# Mutating a minibinder against a cysteine desulfurase

A phenylalanine presents its aromatic ring from a helix of the target, a cysteine desulfurase from Lactobacillaceae. The site around it also includes a loop bearing proline and tyrosine, and a helical stretch with an aspartate beside a leucine. The binder is a helical protein of 77 residues. All structures and changes in binding described here are predictions, not measurements.

Target sequence: MMAFNEVVRLKGDDHQYQLSSELKLFTLSDLGFTKTRNGNFEFKRSLDPNSPYLKKSIKLKVMIKQDLKSFKLSVVDGSELKEVDIFSTDKYENERTQFDFLMDNFILRKVFIKS

Starting binder: MKRLIRIIAYIQNYIAKYGKNDPRLIRRAIRALKEIMRIFRRLEKTAPPEDRRYARDLRNWADAYKNHLEKKLRELQ

This is the structural model for those sequences.
């Protein structure tokens, strides 16, 4: 239920994200984004510290529009149907840690800017 | 590949518990992660085709954590 936006702030997060103006297509491919039927670039990873591929886990989802100008960013439950606020309570500390690793790497690789 | 995933998870837990502010332990973890990444890079080229993309994704997972630790090491020094 998310629209493509130029700026995204997740529920409960004090920070927001934008695509880096230096973003390059080969970076998305190297990082494991896959191309969707619509030509957009999709990334999905479990935020469980024990494995990046747990089906019934809270997951990070990113979709970047094919023109590299807008994106969707969400943290979702195991069904992928409902957004989860991992920031406002202490019960998701492990998921926040994994989220921070992934997003810091996206910033390092010039996918995102954090503000 | 499951064993390498468990090793990465073990490293994360160990550093969180014992090594948050210990540059020696953080450097050891970075070295271990680099070696694990070397194994994944080899698998990206030599594994059965169905496993090669999986190996790349796991290398990237290890790399994200390694880069986090490198950032933390700089902050401690």
């Amino acid at each position: 239920m998310m629209a493509f936006n130029e700026v995204v702030r997740l529920k409960g997060d004090d920070h927001q994200y934008q695509l880096s103006s230096e973003l390059k297509l080969f970076t998305l491919s190297d990082l494991g984004f896959t191309k969707t039927r619509n030509g957009n670039f999709e990334f999905k990873r479990s935020l469980d510290p024990n494995s990046p591929y747990l089906k019934k886990s809270i997951k990070l989802k990113v979709m970047i529009k094919q023109d590299l100008k807008s994106f969707k960013l969400s943290v979702v439950d195991g069904s992928e149907l409902k957004e989860v606020d991992i920031f406002s309570t202490d019960k998701y500390e492990n998921e926040r840690t994994q989220f921070d690793f992934l997003m810091d790497n996206f910033i390092l690789r010039k996918v995102f800017i954090k503000s | 590949m499951k064993r390498l995933i468990r090793i990465i998870a073990y490293i994360q837990n160990y550093i969180a518990k014992y090594g948050k502010n210990d540059p020696r332990l953080i450097r050891r973890a970075i070295r271990a992660l680099k070696e694990i990444m070397r194994i994944f890079r080899r698998l990206e080229k030599t594994a059965p085709p169905e496993d090669r993309r999986y190996a790349r994704d796991l290398r990237n997972w290890a790399d994200a954590y390694k880069n986090h630790l490198e950032k933390k090491l700089r902050e401690l020094q």

The binder's third helix supplies most of the starting interface. Its Tyr54, Leu58 and Trp61 meet the target loop around Pro52 and Tyr53, while Asp57 pairs with target Arg45. Binder Arg56, Arg59 and Asn60 face the target from Ser29 to Leu31. Further along, binder Ala64, Tyr65, Asn67, His68 and Lys71 line the target helix carrying Phe101, Asp104, Asn105 and Leu108.

## Asn60 to Val and Trp61 to Gly

Changing binder Asn60 to Val and Trp61 to Gly sharply decreases predicted affinity. In the starting design, Asn60 hydrogen-bonds to the backbone of target Asp30 and touches Leu31, while Trp61 lies against target Ser51 and Pro52. The variant cannot be placed reliably on the target. Glycine removes a large ring and tends to loosen helices, a plausible cause, though the mutations are not separated.

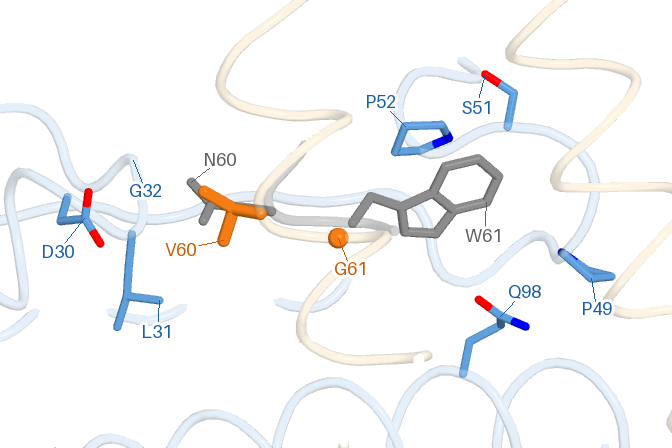
Trp61 to Gly and Asn60 to Val overlaid on the earlier pose, with old side chains gray, new ones orange, and target residues including Leu31 and Pro52 blue. Throughout, dashed lines are the polar contacts of just the one model drawn; the description keeps to bonds found in a majority of the models.

## Tyr54 to Trp and Asn67 to Trp

The calculation strongly disfavors replacing both binder Tyr54 and Asn67 with Trp. Tyr54 normally rests against target Tyr53, and Asn67 hydrogen-bonds to target Asn105 while touching Leu108. No dependable binding arrangement emerges, perhaps because one or both positions lack room for tryptophan. The starting design is retained.

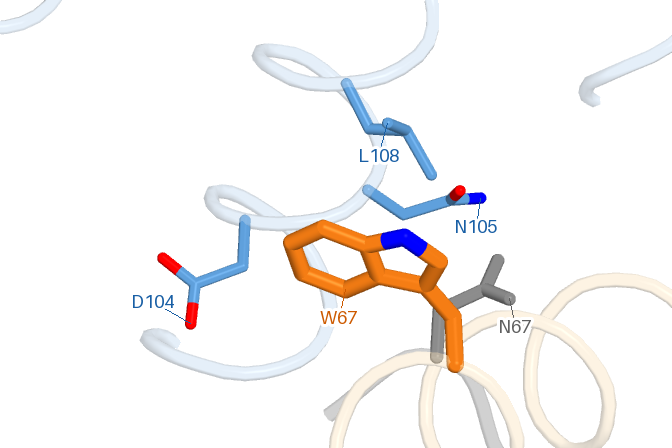
Asn67 to Trp beside target Asp104, Asn105 and Leu108.

## Ala64 to Thr

With binder Ala64 changed to Thr, predicted affinity increases greatly. Alanine touches only target Asn105. Threonine keeps that contact, adds a hydrogen bond to it, and reaches target Phe101 and Leu102. Its hydroxyl and methyl groups seem well matched to this partly polar, partly hydrophobic patch. Nearby, binder Asn60 gains a hydrogen bond to the target's Leu31 backbone, and Trp61 reaches target Asn50. This becomes the best design so far.

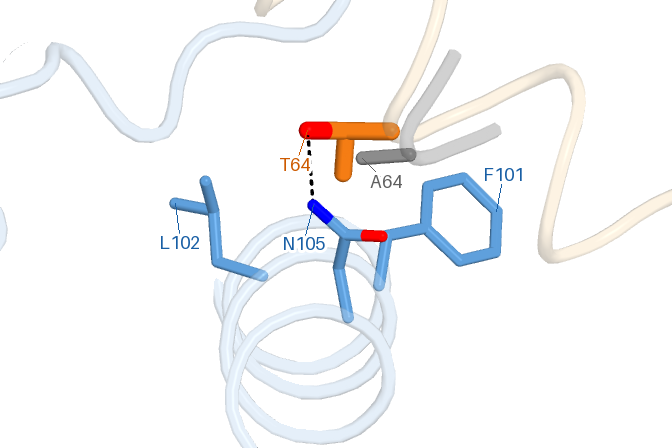
Ala64 to Thr with target Phe101, Leu102 and Asn105.

## Asn60 to Asp

Mutating binder Asn60 to Asp in the Thr64 design brings a large decrease in predicted affinity. Aspartate still touches target Leu31 and forms a salt bridge with Arg45, but the hydrogen bonds to the target's Asp30 and Leu31 backbone disappear. A charge is costly to withdraw from water, especially near another acid such as Asp30, and the salt bridge may not repay that cost.

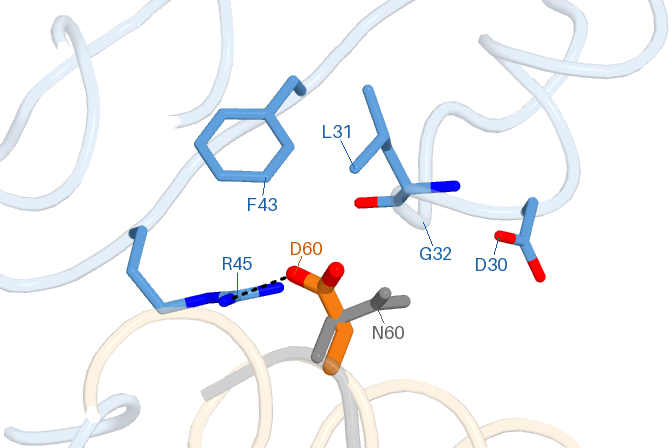
Asn60 to Asp among target Asp30, Leu31 and Arg45.

## Arg59 to Pro

Binder Arg59 to Pro is disfavored by the calculation. The salt bridge to target Asp30 goes, and proline finds no lasting partner. Although the binder's Leu58 backbone gains a hydrogen bond to target Tyr53, those from Asn60 to target Leu31 and from Thr64 to target Asn105 are lost. Proline lacks the backbone hydrogen that a helix relies on, so distortion could explain these wider effects.

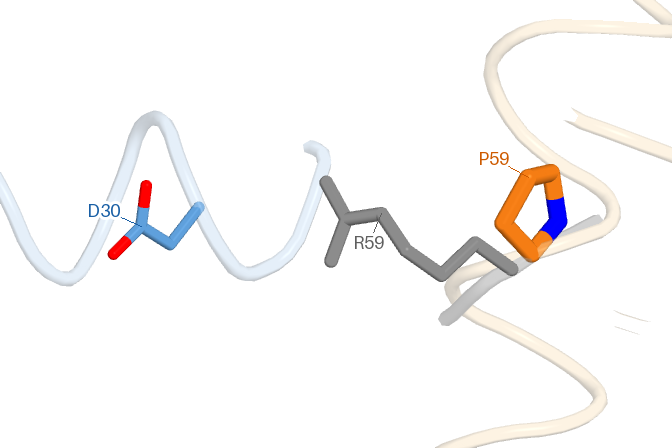
Arg59 to Pro next to target Asp30.

## Trp61 to Phe and Asn67 to Thr

Predicted affinity falls steeply when binder Trp61 becomes Phe and Asn67 becomes Thr. In the best design so far, Trp61 spans target Asn50, Ser51 and Pro52, and Asn67 engages target Asn105 and Leu108. Both replacements are shorter and may fail to reach those partners, but the modelled complex is too uncertain to confirm this.

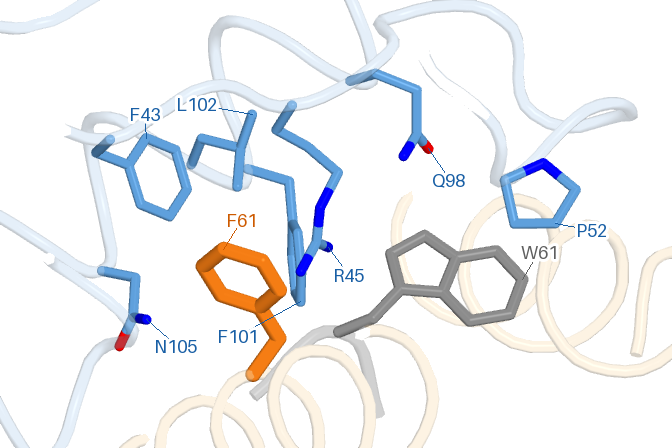
Trp61 to Phe with target residues including Arg45, Pro52 and Phe101.

## Arg53 to Gln and Tyr65 to Trp

Together, binder Arg53 to Gln and Tyr65 to Trp decrease predicted affinity. Gln53 keeps arginine's contact with target Thr34 and adds a hydrogen bond to the Gly32 backbone. Trp65 meets target Phe101, as tyrosine does. Binder Asn13 and Arg56 also gain interactions, so the contacts do not explain the decrease.

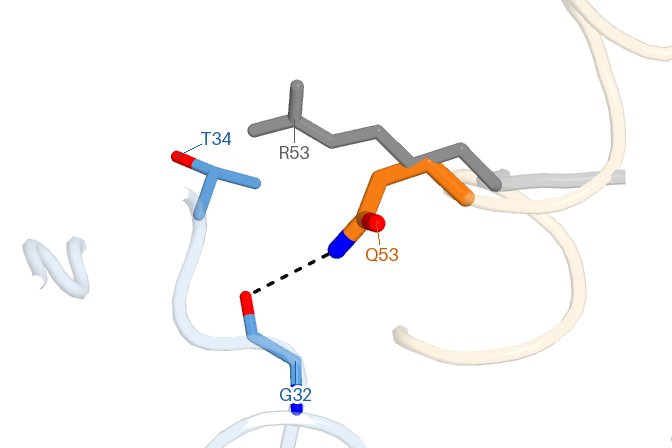
Arg53 to Gln near target Gly32 and Thr34.

## Arg53 to Leu

Changing binder Arg53 to Leu leaves predicted affinity essentially unchanged. Leucine gives up the contact with target Thr34, which therefore appears to contribute little. That casts some suspicion on Trp65 in the preceding variant, although leucine and glutamine need not behave alike. The best design so far keeps Arg53.

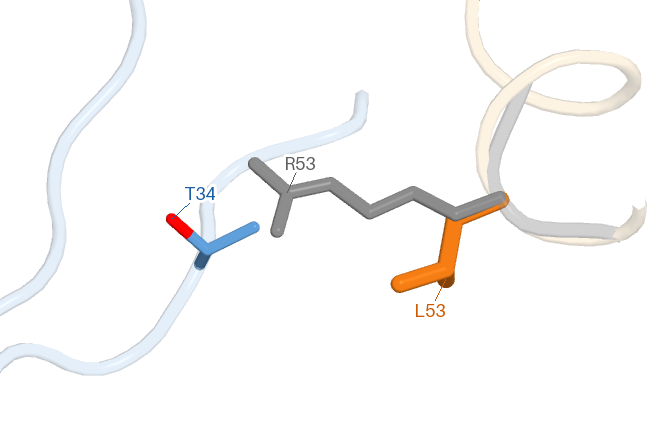
Arg53 to Leu with target Thr34.

## Asp57 to Tyr and Arg59 to Pro

The combination of binder Asp57 to Tyr and Arg59 to Pro is heavily disfavored by the calculation. Asp57 otherwise touches and hydrogen-bonds to target Tyr53, while Arg59 pairs with target Asp30. The variant has no trustworthy placement. Since proline alone costs less, the bulky tyrosine probably adds a penalty, at least in this combination.

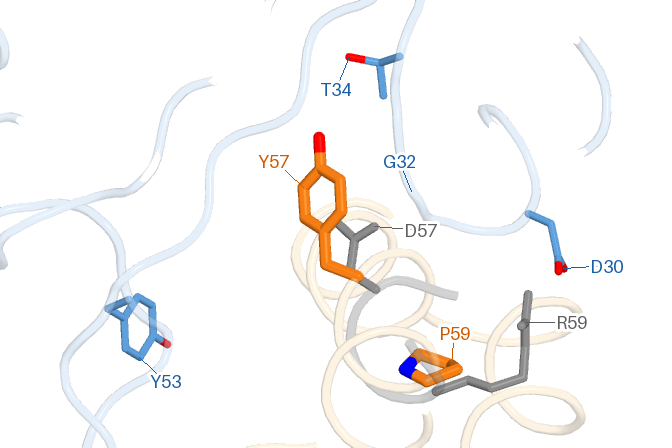
Asp57 to Tyr and Arg59 to Pro with target Asp30, Gly32, Thr34 and Tyr53.

## Ile7 to Gln and Asp63 to Glu

Predicted affinity increases with binder Ile7 to Gln and Asp63 to Glu. Position 7, in the first helix, has no persistent target contact before or after. Asp63 only grazes target Arg109, and Glu63 has no stable partner here.

Elsewhere, binder Arg56 settles against target Asp30 and Asp57 against target Arg45, while Ile5 leaves target Ser51 and Arg59 approaches the similarly charged target Arg109. These mixed shifts offer no clear explanation. Both mutations join Thr64 in the best design so far.

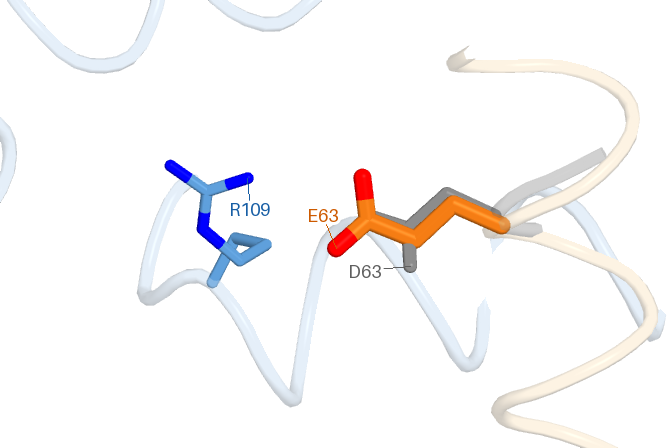
Asp63 to Glu with target Arg109.

## His68 to Tyr

Replacing binder His68 with Tyr lowers predicted affinity. Either ring lies against target Phe101, but with tyrosine, binder Arg56 loses its contact with target Asp30 and Asn60 its hydrogen bond to target Leu31. The larger ring may nudge the helix enough to disturb contacts several turns away.

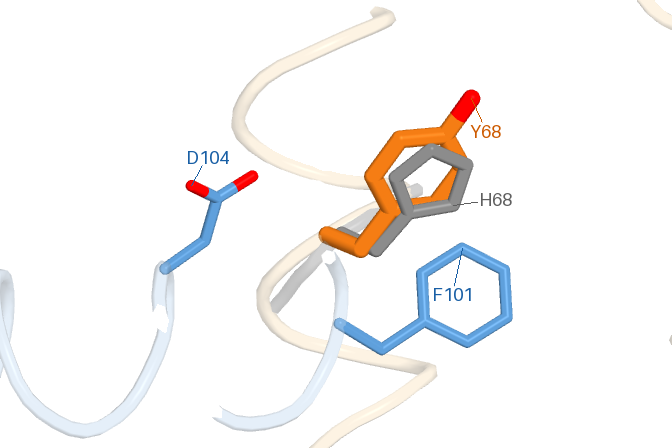
His68 to Tyr beside target Phe101 and Asp104.

## Asn67 to His and His68 to Tyr

Pairing binder Asn67 to His with His68 to Tyr decreases predicted affinity greatly. His67 preserves the interactions with target Asn105 and Leu108, and Tyr68 still meets Phe101. However, binder Asp57 loses its salt bridge to target Arg45, Arg56 leaves target Asp30, and Glu63 comes near that same acid. The drop exceeds that of Tyr68 alone, suggesting that extra bulk at position 67 further unsettles the helix.

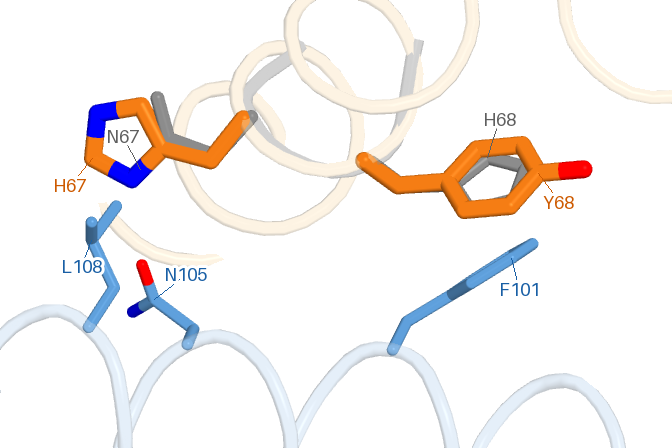
Asn67 to His and His68 to Tyr with target Phe101, Asn105 and Leu108.

## Ala9 to Phe and Tyr65 to Phe

The calculation strongly disfavors binder Ala9 to Phe combined with Tyr65 to Phe. Ala9, in the first helix, ordinarily sits against target Asn50, and Tyr65 against target Phe101. How the variant would dock is unresolved. Crowding at position 9 is plausible, but a role for tyrosine's missing hydroxyl cannot be excluded.

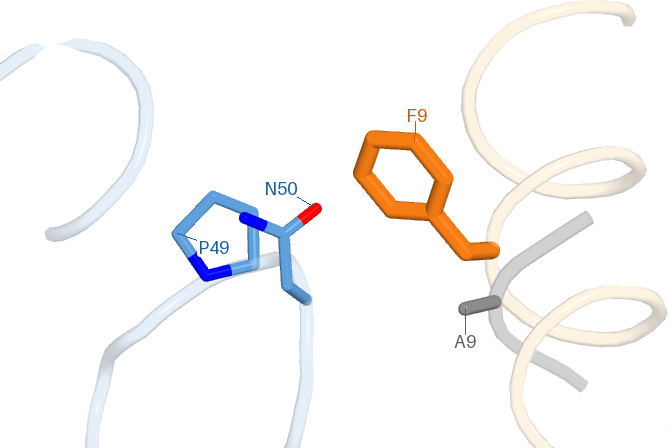
Ala9 to Phe near target Pro49 and Asn50.

## Arg53 to Gln and Trp61 to Phe

A large decrease in predicted affinity follows binder Arg53 to Gln with Trp61 to Phe. The original residues touch target Thr34 and the Asn50 to Pro52 loop, respectively, and the variant yields no convincing complex. Position 53 tolerates leucine, whereas every variant lacking Trp61 fares poorly. The smaller ring is thus the likelier cause, though it is never tested alone.

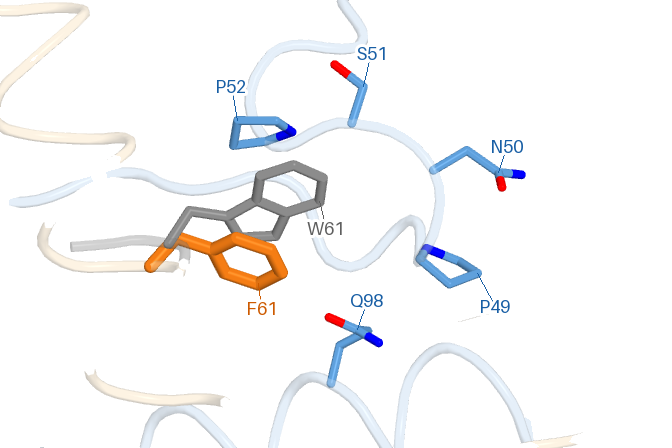
Trp61 to Phe overlaid on the earlier pose, with target residues including Asn50, Ser51 and Pro52.

## Ala9 to Val and Arg56 to Met

Binder Ala9 to Val and Arg56 to Met reduce predicted affinity. Val9 retains the contact with target Asn50. Met56 stays against target Asp30 but cannot donate arginine's hydrogen bond to the Ser29 backbone. Binder Asp57 also loses its salt bridge to target Arg45. These polar losses may account for the decrease, with neither mutation singled out.

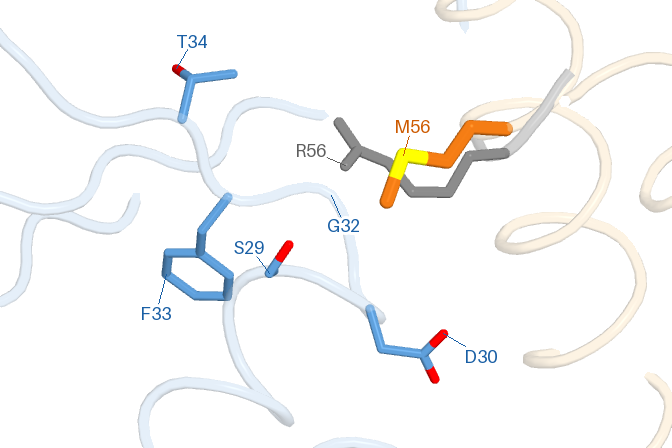
Arg56 to Met with target residues including Ser29 and Asp30.

## Asn60 to Lys and His68 to Leu

When binder Asn60 becomes Lys and His68 becomes Leu, predicted affinity drops sharply. The mutations remove an amide bonded to the target's Asp30 and Leu31 backbone and a ring resting on target Phe101. No reliable model shows the new contacts. A long, charged side chain may fit poorly at position 60, or the lost ring may matter.

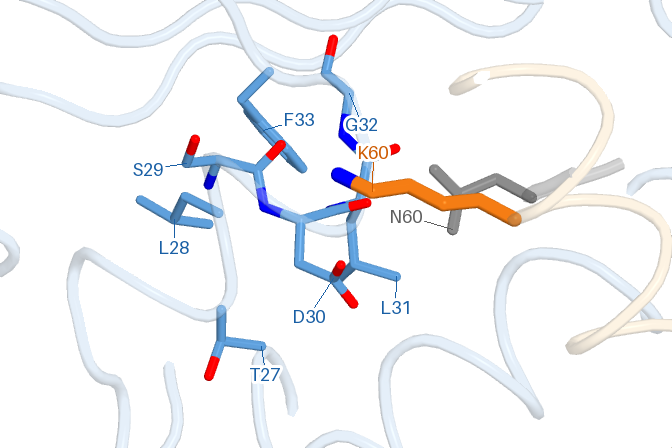
Asn60 to Lys overlaid on the earlier pose, beside the target stretch from Thr27 to Phe33.

## Ile5 to Glu and Asn60 to Val

The calculation favors binder Ile5 to Glu with Asn60 to Val. Position 5 stays peripheral, brushing target Asn50 before and Ser51 and Pro52 afterward. Val60 gives up the backbone hydrogen bonds but remains against target Leu31, a natural partner for a small hydrophobic group. Binder Arg59 now lies against target Asp30 as Arg56 withdraws, and Glu63 gains a hydrogen bond to target Asn105, though it also nears the acidic Asp30.

Neither mutation can take sole credit, and both are kept. Valine's acceptability here suggests that Trp61 to Gly is the main liability in the first variant.

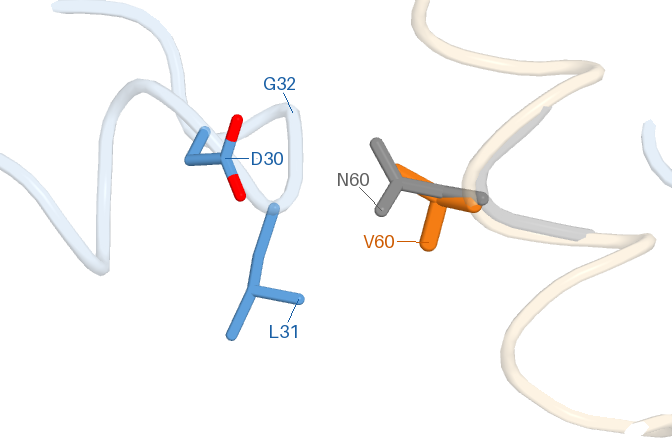
Asn60 to Val with target Asp30, Leu31 and Gly32.

## The resulting design

The best design overall carries Ile5 to Glu, Ile7 to Gln, Asn60 to Val, Asp63 to Glu and Ala64 to Thr. Its predicted affinity is far above that of the start. Its interface is modelled with confidence and includes a salt bridge from binder Glu63 to target Arg109.

Final sequence: MKRLERQIAYIQNYIAKYGKNDPRLIRRAIRALKEIMRIFRRLEKTAPPEDRRYARDLRVWAETYKNHLEKKLRELQ

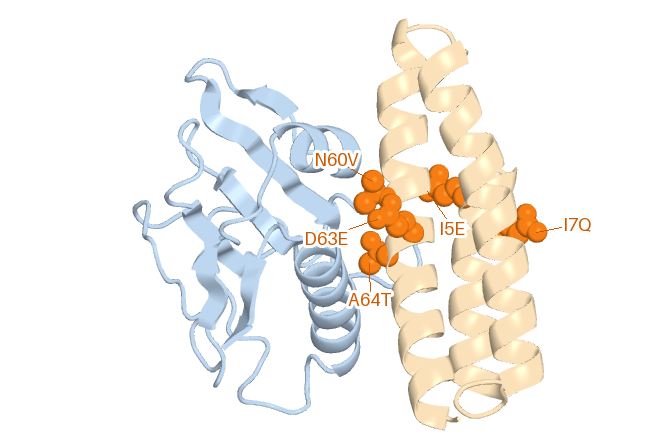
The whole final complex, with the target pale blue, the binder pale orange, and side chains that differ from the start as orange spheres.

## What this target wants from a binder

The predictions favor an unbroken third helix with closely fitted side chains. The clearest preference is threonine at binder position 64, which combines contact with target Phe101 and Leu102 and a hydrogen bond to Asn105. Paired mutations point to tryptophan at position 61 for covering the target loop. Position 60, beside target Leu31, appears to suit a compact, uncharged residue such as valine or asparagine.

Around this center, the favored designs keep binder Arg56, Asp57 and Arg59 for polar interactions with target Ser29, Arg45 and Asp30, respectively. They also keep Tyr54 against target Tyr53, Tyr65 and His68 against target Phe101, Asn67 bonded to target Asn105, and a small alanine at position 9. Position 53 seems more forgiving.

The calculations argue against proline at binder position 59, aspartate at 60 and tyrosine at 68. Less directly, they discourage shrinking Trp61 or adding bulky rings at positions 9, 57 and 67. Because a mutation can keep its own contacts while disturbing distant ones, each is best judged across the whole interface.